# Substitutions in a nanobody against a DUF3253 domain-containing protein

The target was a DUF3253 domain-containing protein from Pseudomonadota: MSDDDKIEVENVNSPHHKTRVNRAKYQTMRQALMQVLPDEAPGMKVPDAKTALLPHLDQALFPGGDKAGWWLKCVQLDLEAKGIIARADKPPVRLFRLPG

The starting nanobody, numbered sequentially rather than by an antibody scheme, was: ELQLVESGGGLVQAGGSLTVSCAASGFDFSIYTMGWSRQAPGKERELVAAIDFDGNTHYADTVKGRFTISRDNAKNTLYLQMNSLKPEDTAMYYCAALNSPDNWDNLSAYEYWGQGTQVTVSG

Every structure and change in binding described here was predicted by a model, so each is a plausible estimate rather than a measurement.

Trial 1. Changing the binder's isoleucine 31 to phenylalanine in CDR1 and phenylalanine 53 to methionine in CDR2 sent computed binding up sharply. Ile31 had made a backbone hydrogen bond to target Trp70 and rested against Lys73 and Leu77. Phe31 lost that bond but covered Trp70, Lys73, Cys74 and Leu77, one face of a target helix. Met53 stayed against Trp70, while binder Pro101 gained a backbone hydrogen bond to target Lys67 and binder Asn99 lost its Trp70 contact. A better fit around the helix was a plausible reason, though neither substitution could be credited alone. This variant became the baseline.

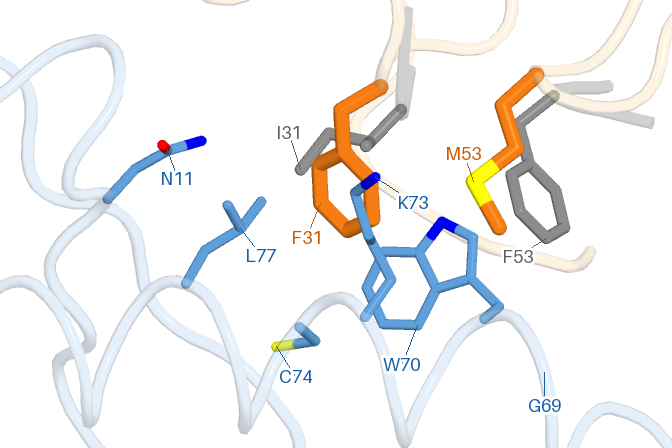
Isoleucine 31 to phenylalanine and phenylalanine 53 to methionine near target Trp70, Lys73, Cys74 and Leu77, with old side chains gray, new ones orange and target residues blue. Dashes in these pictures mark polar contacts in a single prediction; the description keeps to bonds found in a majority of the models.

Trial 2. With aspartate 28 changed to serine and phenylalanine 31 to lysine, both in CDR1, the design underperformed badly in silico. Asp28 had hydrogen-bonded to Asn11 and Asn13 in a target loop, and Phe31 had covered the helix. The variant could not be placed reliably, so its contacts were unknown. Serine may have been too short to bridge the two amides, and lysine may have brought unwelcome charge near target Lys73.

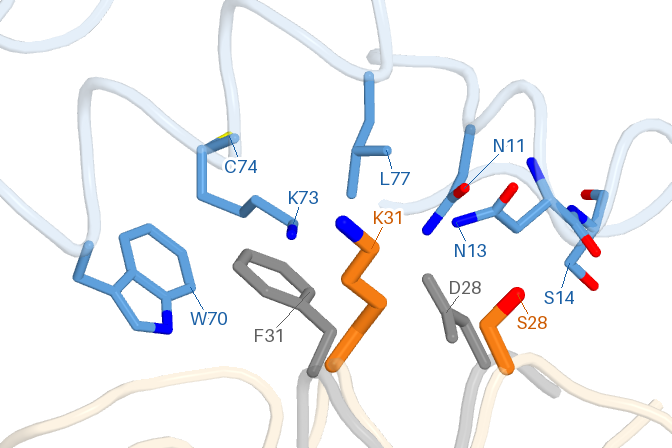
Aspartate 28 to serine and phenylalanine 31 to lysine, overlaid on the baseline pose near target Asn11, Asn13, Trp70 and Lys73.

Trial 3. Two CDR3 substitutions, aspartate 102 to histidine and glutamate 111 to serine, brought computed binding far down. Asp102 had only grazed target Lys67, and Glu111 had no regular partner, so direct contacts did little to explain why the variant lacked a dependable pose. Removing two negative charges might have weakened a longer-range attraction to the target's lysines.

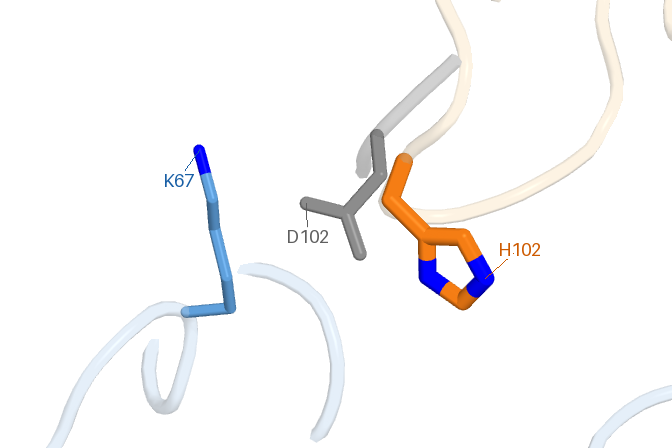
Aspartate 102 to histidine, overlaid on the baseline pose beside target Lys67.

Trial 4. Methionine 53 went to leucine in CDR2 and tyrosine 112 to histidine in CDR3, and computed binding fell steeply. Leu53 lay against target Trp70, as methionine had. Tyr112 had both hydrogen-bonded to and leaned on target His17, whereas the smaller His112 scarcely reached it. That was the visible loss, although branched leucine may also have fitted less well than flexible methionine.

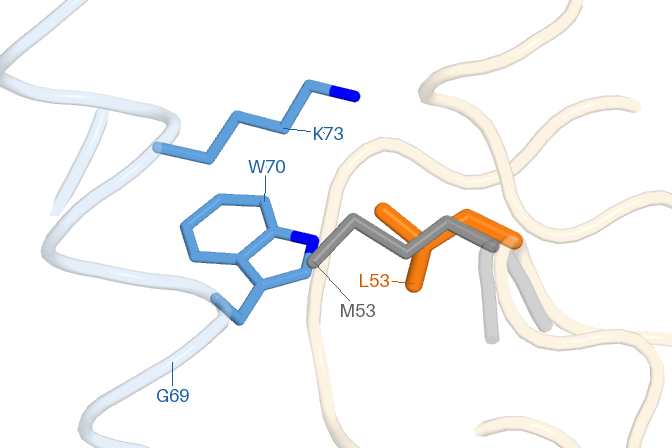
Methionine 53 to leucine beside target Gly69, Trp70 and Lys73.

Trial 5. Substituting tyrosine 32 to glutamine in CDR1 and glutamate 111 to glutamine in CDR3 left computed binding essentially unchanged. Tyr32 had brushed target His17 and Thr19, Gln32 made no lasting contact, and position 111 had none before or after. Neither the ring nor the charge seemed to contribute much in this background, and the baseline was kept.

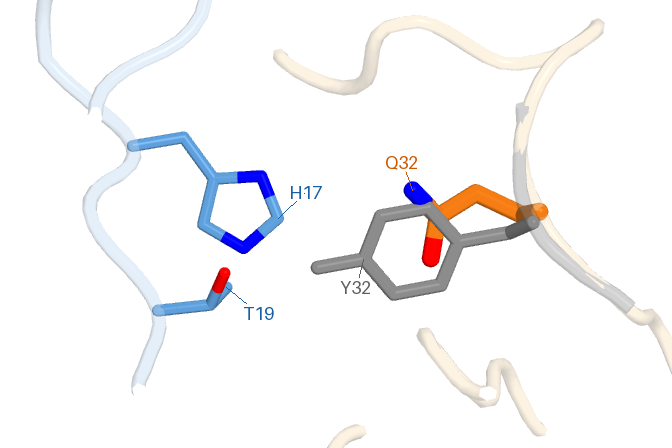
Tyrosine 32 to glutamine near target His17 and Thr19.

Trial 6. A variant taking methionine 53 to tyrosine in CDR2 and serine 100 to tryptophan in CDR3 greatly underperformed the baseline in silico. Both original residues bordered target Trp70, Met53 firmly and Ser100 only lightly. No trustworthy complex emerged for the variant. Two large aromatic side chains may have been more than the space around that tryptophan could hold.

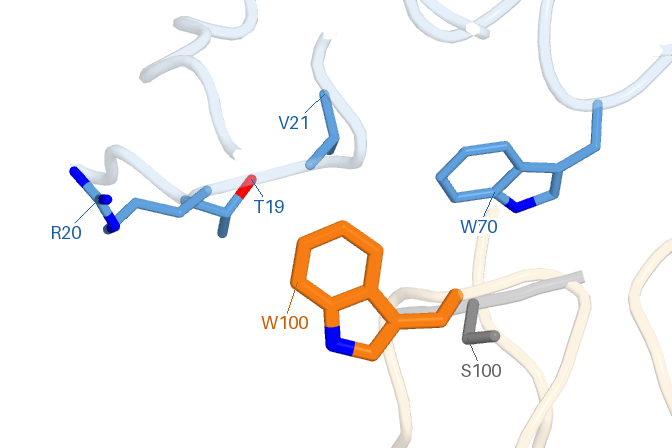
Serine 100 to tryptophan near target Thr19, Arg20, Val21 and Trp70.

Trial 7. After asparagine 99 was changed to glutamine and asparagine 106 to leucine, both in CDR3, computed binding went up. Gln99 kept the hydrogen bond to Thr19 on a target strand and, being one methylene longer, also packed against Thr19 and Trp70. Position 106 had no stable contact in either form. Meanwhile, the hydrogen bond to target His17 passed from binder Tyr112 to Tyr32. The added packing at 99 was the likelier cause, but an indirect effect of Leu106 remained possible. Both substitutions entered the baseline.

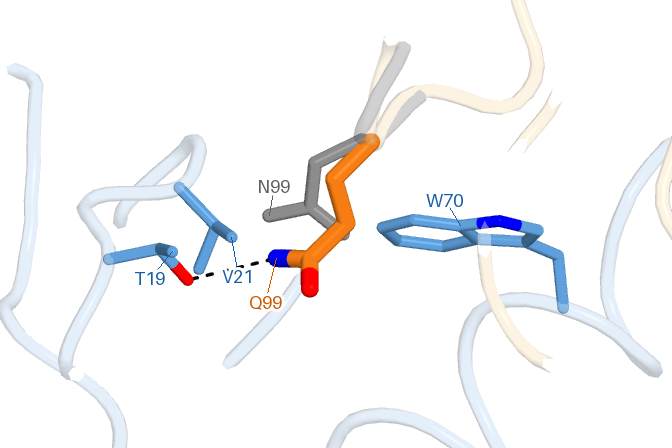
Asparagine 99 to glutamine beside target Thr19, Val21 and Trp70.

Trial 8. Phenylalanine 31 to tyrosine in CDR1, paired with proline 101 to methionine in CDR3, lowered computed binding severely. Pro101 had nestled against target Lys67, Trp70 and Trp71, with its backbone hydrogen-bonded to Lys67. The variant had no well-defined binding position. Losing proline could have loosened CDR3, and the new hydroxyl at 31 may have been hard to bury in the largely nonpolar patch that phenylalanine had covered.

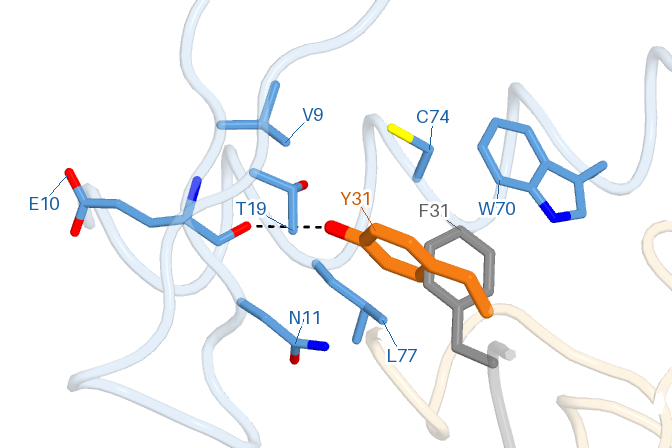
Phenylalanine 31 to tyrosine among target Val9, Asn11, Trp70, Cys74 and Leu77.

Trial 9. Changing phenylalanine 27 to glutamate in CDR1 and tyrosine 112 to alanine in CDR3 produced a design that underperformed by a wide margin in silico. Phe27 had rested against target His17, which Tyr112 by then touched only faintly. The new complex was too uncertain to read, but exchanging two rings for a carboxylate and a methyl group presumably stripped His17 of its aromatic surroundings.

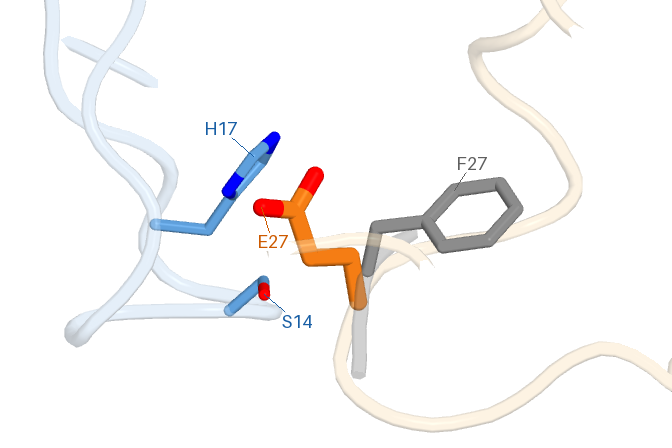
Phenylalanine 27 to glutamate, overlaid on the baseline pose near target Ser14 and His17.

Trial 10. When aspartate 28 went to threonine and tyrosine 112 to asparagine, computed binding dropped a long way. Asp28 had engaged target Asn11 and Asn13, while Tyr112 had offered only its slight contact with His17. The variant could not be positioned with confidence. A carboxylate is a good acceptor for two amide donors, a role that short, neutral threonine probably could not fill, though losing the ring at 112 may have mattered too.

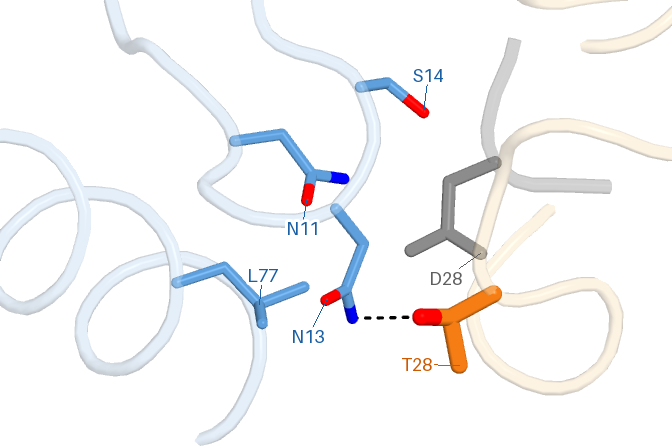
Aspartate 28 to threonine near target Asn11, Asn13 and Ser14.

Trial 11. Returning phenylalanine 31 to isoleucine while changing glutamine 99 to histidine gave a design that outperformed the baseline in silico. Ile31 gave up target Leu77 but still met Trp70, Lys73 and Cys74, and it recovered the backbone hydrogen bond to Trp70. Its neighbour Ser30 gained a hydrogen bond to target Lys73. Like glutamine, His99 hydrogen-bonded to target Thr19 and packed against Thr19 and Trp70. The gain could have come from the added CDR1 bonds, from a more rigid side chain at 99, or from both. This became the baseline.

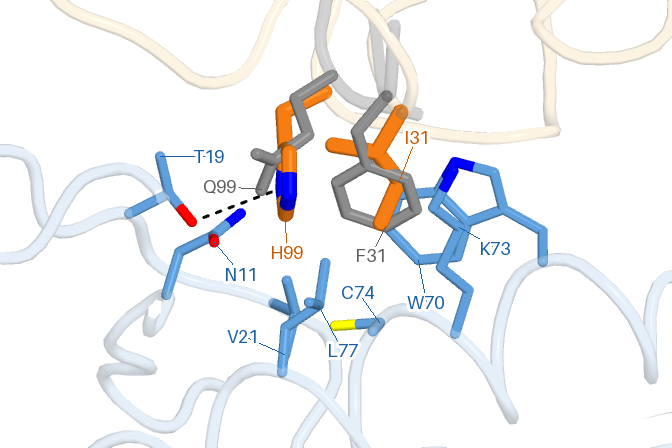
Phenylalanine 31 to isoleucine and glutamine 99 to histidine near target Thr19, Trp70, Lys73 and Cys74.

Trial 12. Isoleucine 31 to phenylalanine and methionine 34 to leucine, both in CDR1, drove computed binding sharply down. Phe31 reached target Leu77 again, but its backbone bond to Trp70 disappeared, as did the bond from binder Ser30 to target Lys73. Position 34 made no persistent contact either way. Since Phe31 had been part of an earlier gain, its value may have depended on neighbours such as residue 99, or Leu34 may have altered the loop's support from within.

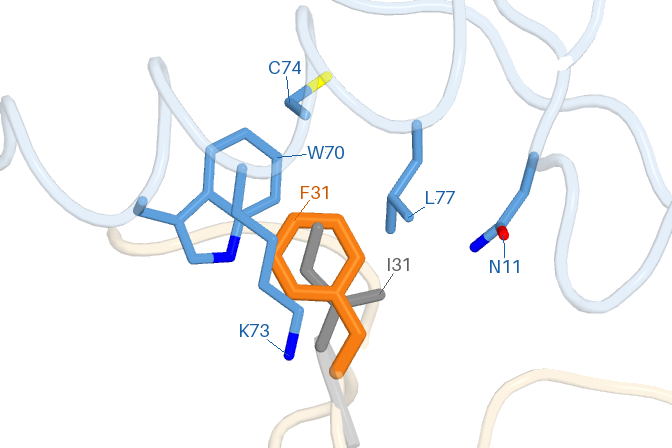
Isoleucine 31 to phenylalanine beside target Trp70, Lys73, Cys74 and Leu77.

Trial 13. In CDR3, serine 100 was changed to phenylalanine and proline 101 to valine, and the result underperformed heavily in silico. Ser100 had skimmed target Trp70, while Pro101 had engaged Lys67, Trp70 and Trp71. No reliable arrangement was found for the variant. Together with trials 6 and 8, this suggested that the loop needed a small residue at 100, proline at 101, or both.

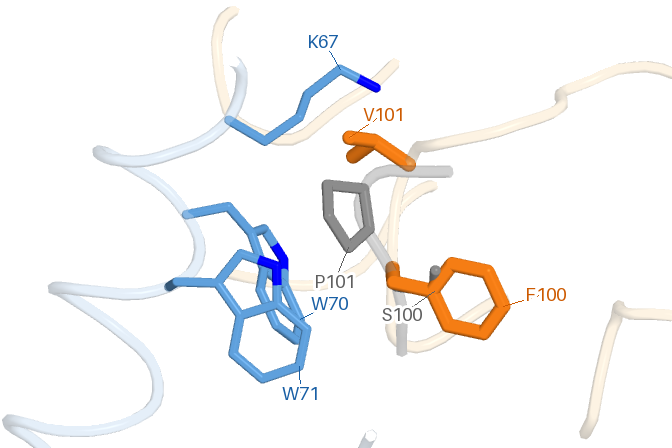
Serine 100 to phenylalanine and proline 101 to valine, overlaid on the baseline pose near target Lys67, Trp70 and Trp71.

Trial 14. Glycine 26 to serine in CDR1, together with histidine 99 to methionine, caused a large fall in computed binding. Met99 still lay against target Thr19 and Trp70 but lacked the hydrogen bond to Thr19. Ser26 lost glycine's backbone bond to target Ser14, binder Phe27 left target His17, and binder Asp28 let go of target Asn11. Glycine may have allowed a backbone shape that positioned this whole stretch, though its effect could not be separated from the lost bond at 99.

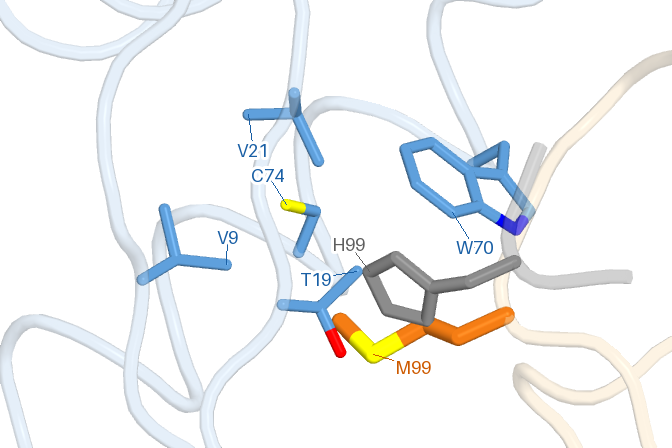
Histidine 99 to methionine among target Val9, Thr19, Val21 and Trp70.

Trial 15. With aspartate 28 changed to asparagine and tyrosine 32 to arginine, computed binding went down markedly, far below the baseline. These CDR1 residues had supplied hydrogen bonds to the target loop, Asp28 to Asn11 and Asn13, and Tyr32 to His17. The variant's placement was uncertain. Asparagine is about the size of aspartate, so charge or acceptor character may have mattered at 28, but arginine could equally have been a poor partner for His17.

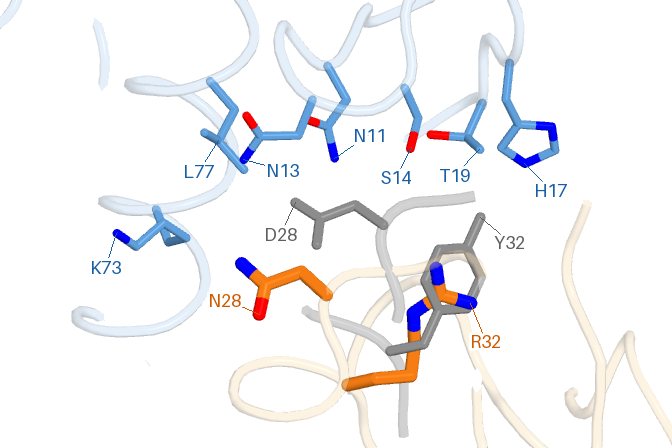
Aspartate 28 to asparagine and tyrosine 32 to arginine near target Asn11, Asn13, His17 and Thr19.

Trial 16. The pairing of serine 30 to aspartate in CDR1 with histidine 99 to asparagine in CDR3 strongly underperformed in silico. Asp30 lost serine's hydrogen bond to target Lys73 and formed no salt bridge in its place, despite the complementary charge. Asn99 kept the hydrogen bond to target Thr19 and the contact with Trp70 but no longer packed against Thr19. Either loss could have contributed.

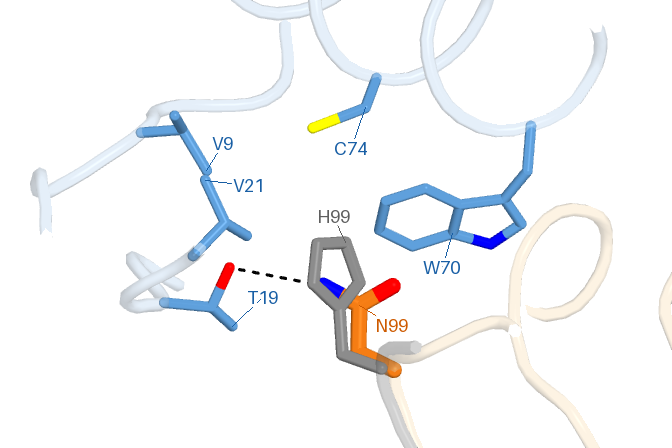
Histidine 99 to asparagine among target Val9, Thr19, Val21 and Trp70.

The best design overall came from trial 11 and far outperformed the starting nanobody in silico. It carried phenylalanine 53 to methionine, asparagine 99 to histidine and asparagine 106 to leucine, with position 31 back at isoleucine.

Its sequence was: ELQLVESGGGLVQAGGSLTVSCAASGFDFSIYTMGWSRQAPGKERELVAAIDMDGNTHYADTVKGRFTISRDNAKNTLYLQMNSLKPEDTAMYYCAALHSPDNWDLLSAYEYWGQGTQVTVSG

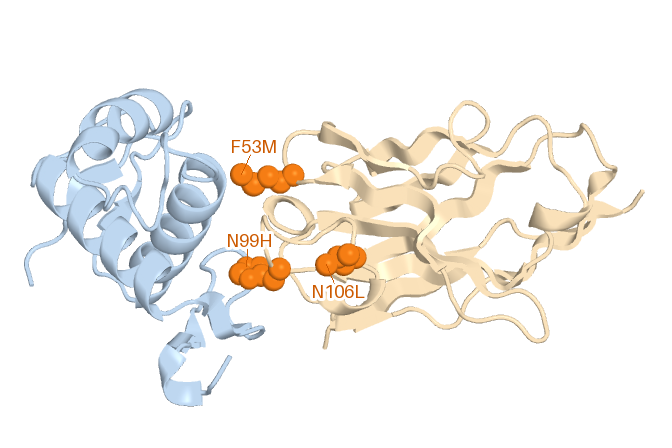
The whole final complex, with the target pale blue, the binder pale orange and side chains that differ from the start as orange spheres.

The predictions favored a binder that surrounded target Trp70 while holding the loop from Asn11 to His17. In the confidently modelled final interface, binder Ile31, Met53 and Pro101 supplied nonpolar packing around Trp70, with backbone hydrogen bonds from Ile31 to Trp70 and from Pro101 to target Lys67. Position 99 did best with histidine or glutamine, which could hydrogen-bond to target Thr19 while packing against both Thr19 and Trp70. Nearby, binder Ser30 hydrogen-bonded to target Lys73, and binder Asp102 formed salt bridges with target Lys25 and Lys67. Along the target loop, the favored binder residues were glycine at 26 for Ser14, aspartate at 28 for Asn11 and Asn13, and Leu2, Phe27, Tyr32 and Tyr112 around His17.

Because substitutions always came in pairs, these preferences remained inferences. The predictions argued against crowding Trp70 with large rings at 100, placing charge at 27, 30 or 31, and replacing Gly26, Asp28, Pro101, Asp102 or Tyr112. On the whole, they favored moderately sized side chains that packed against the helix while leaving the surrounding hydrogen bonds intact.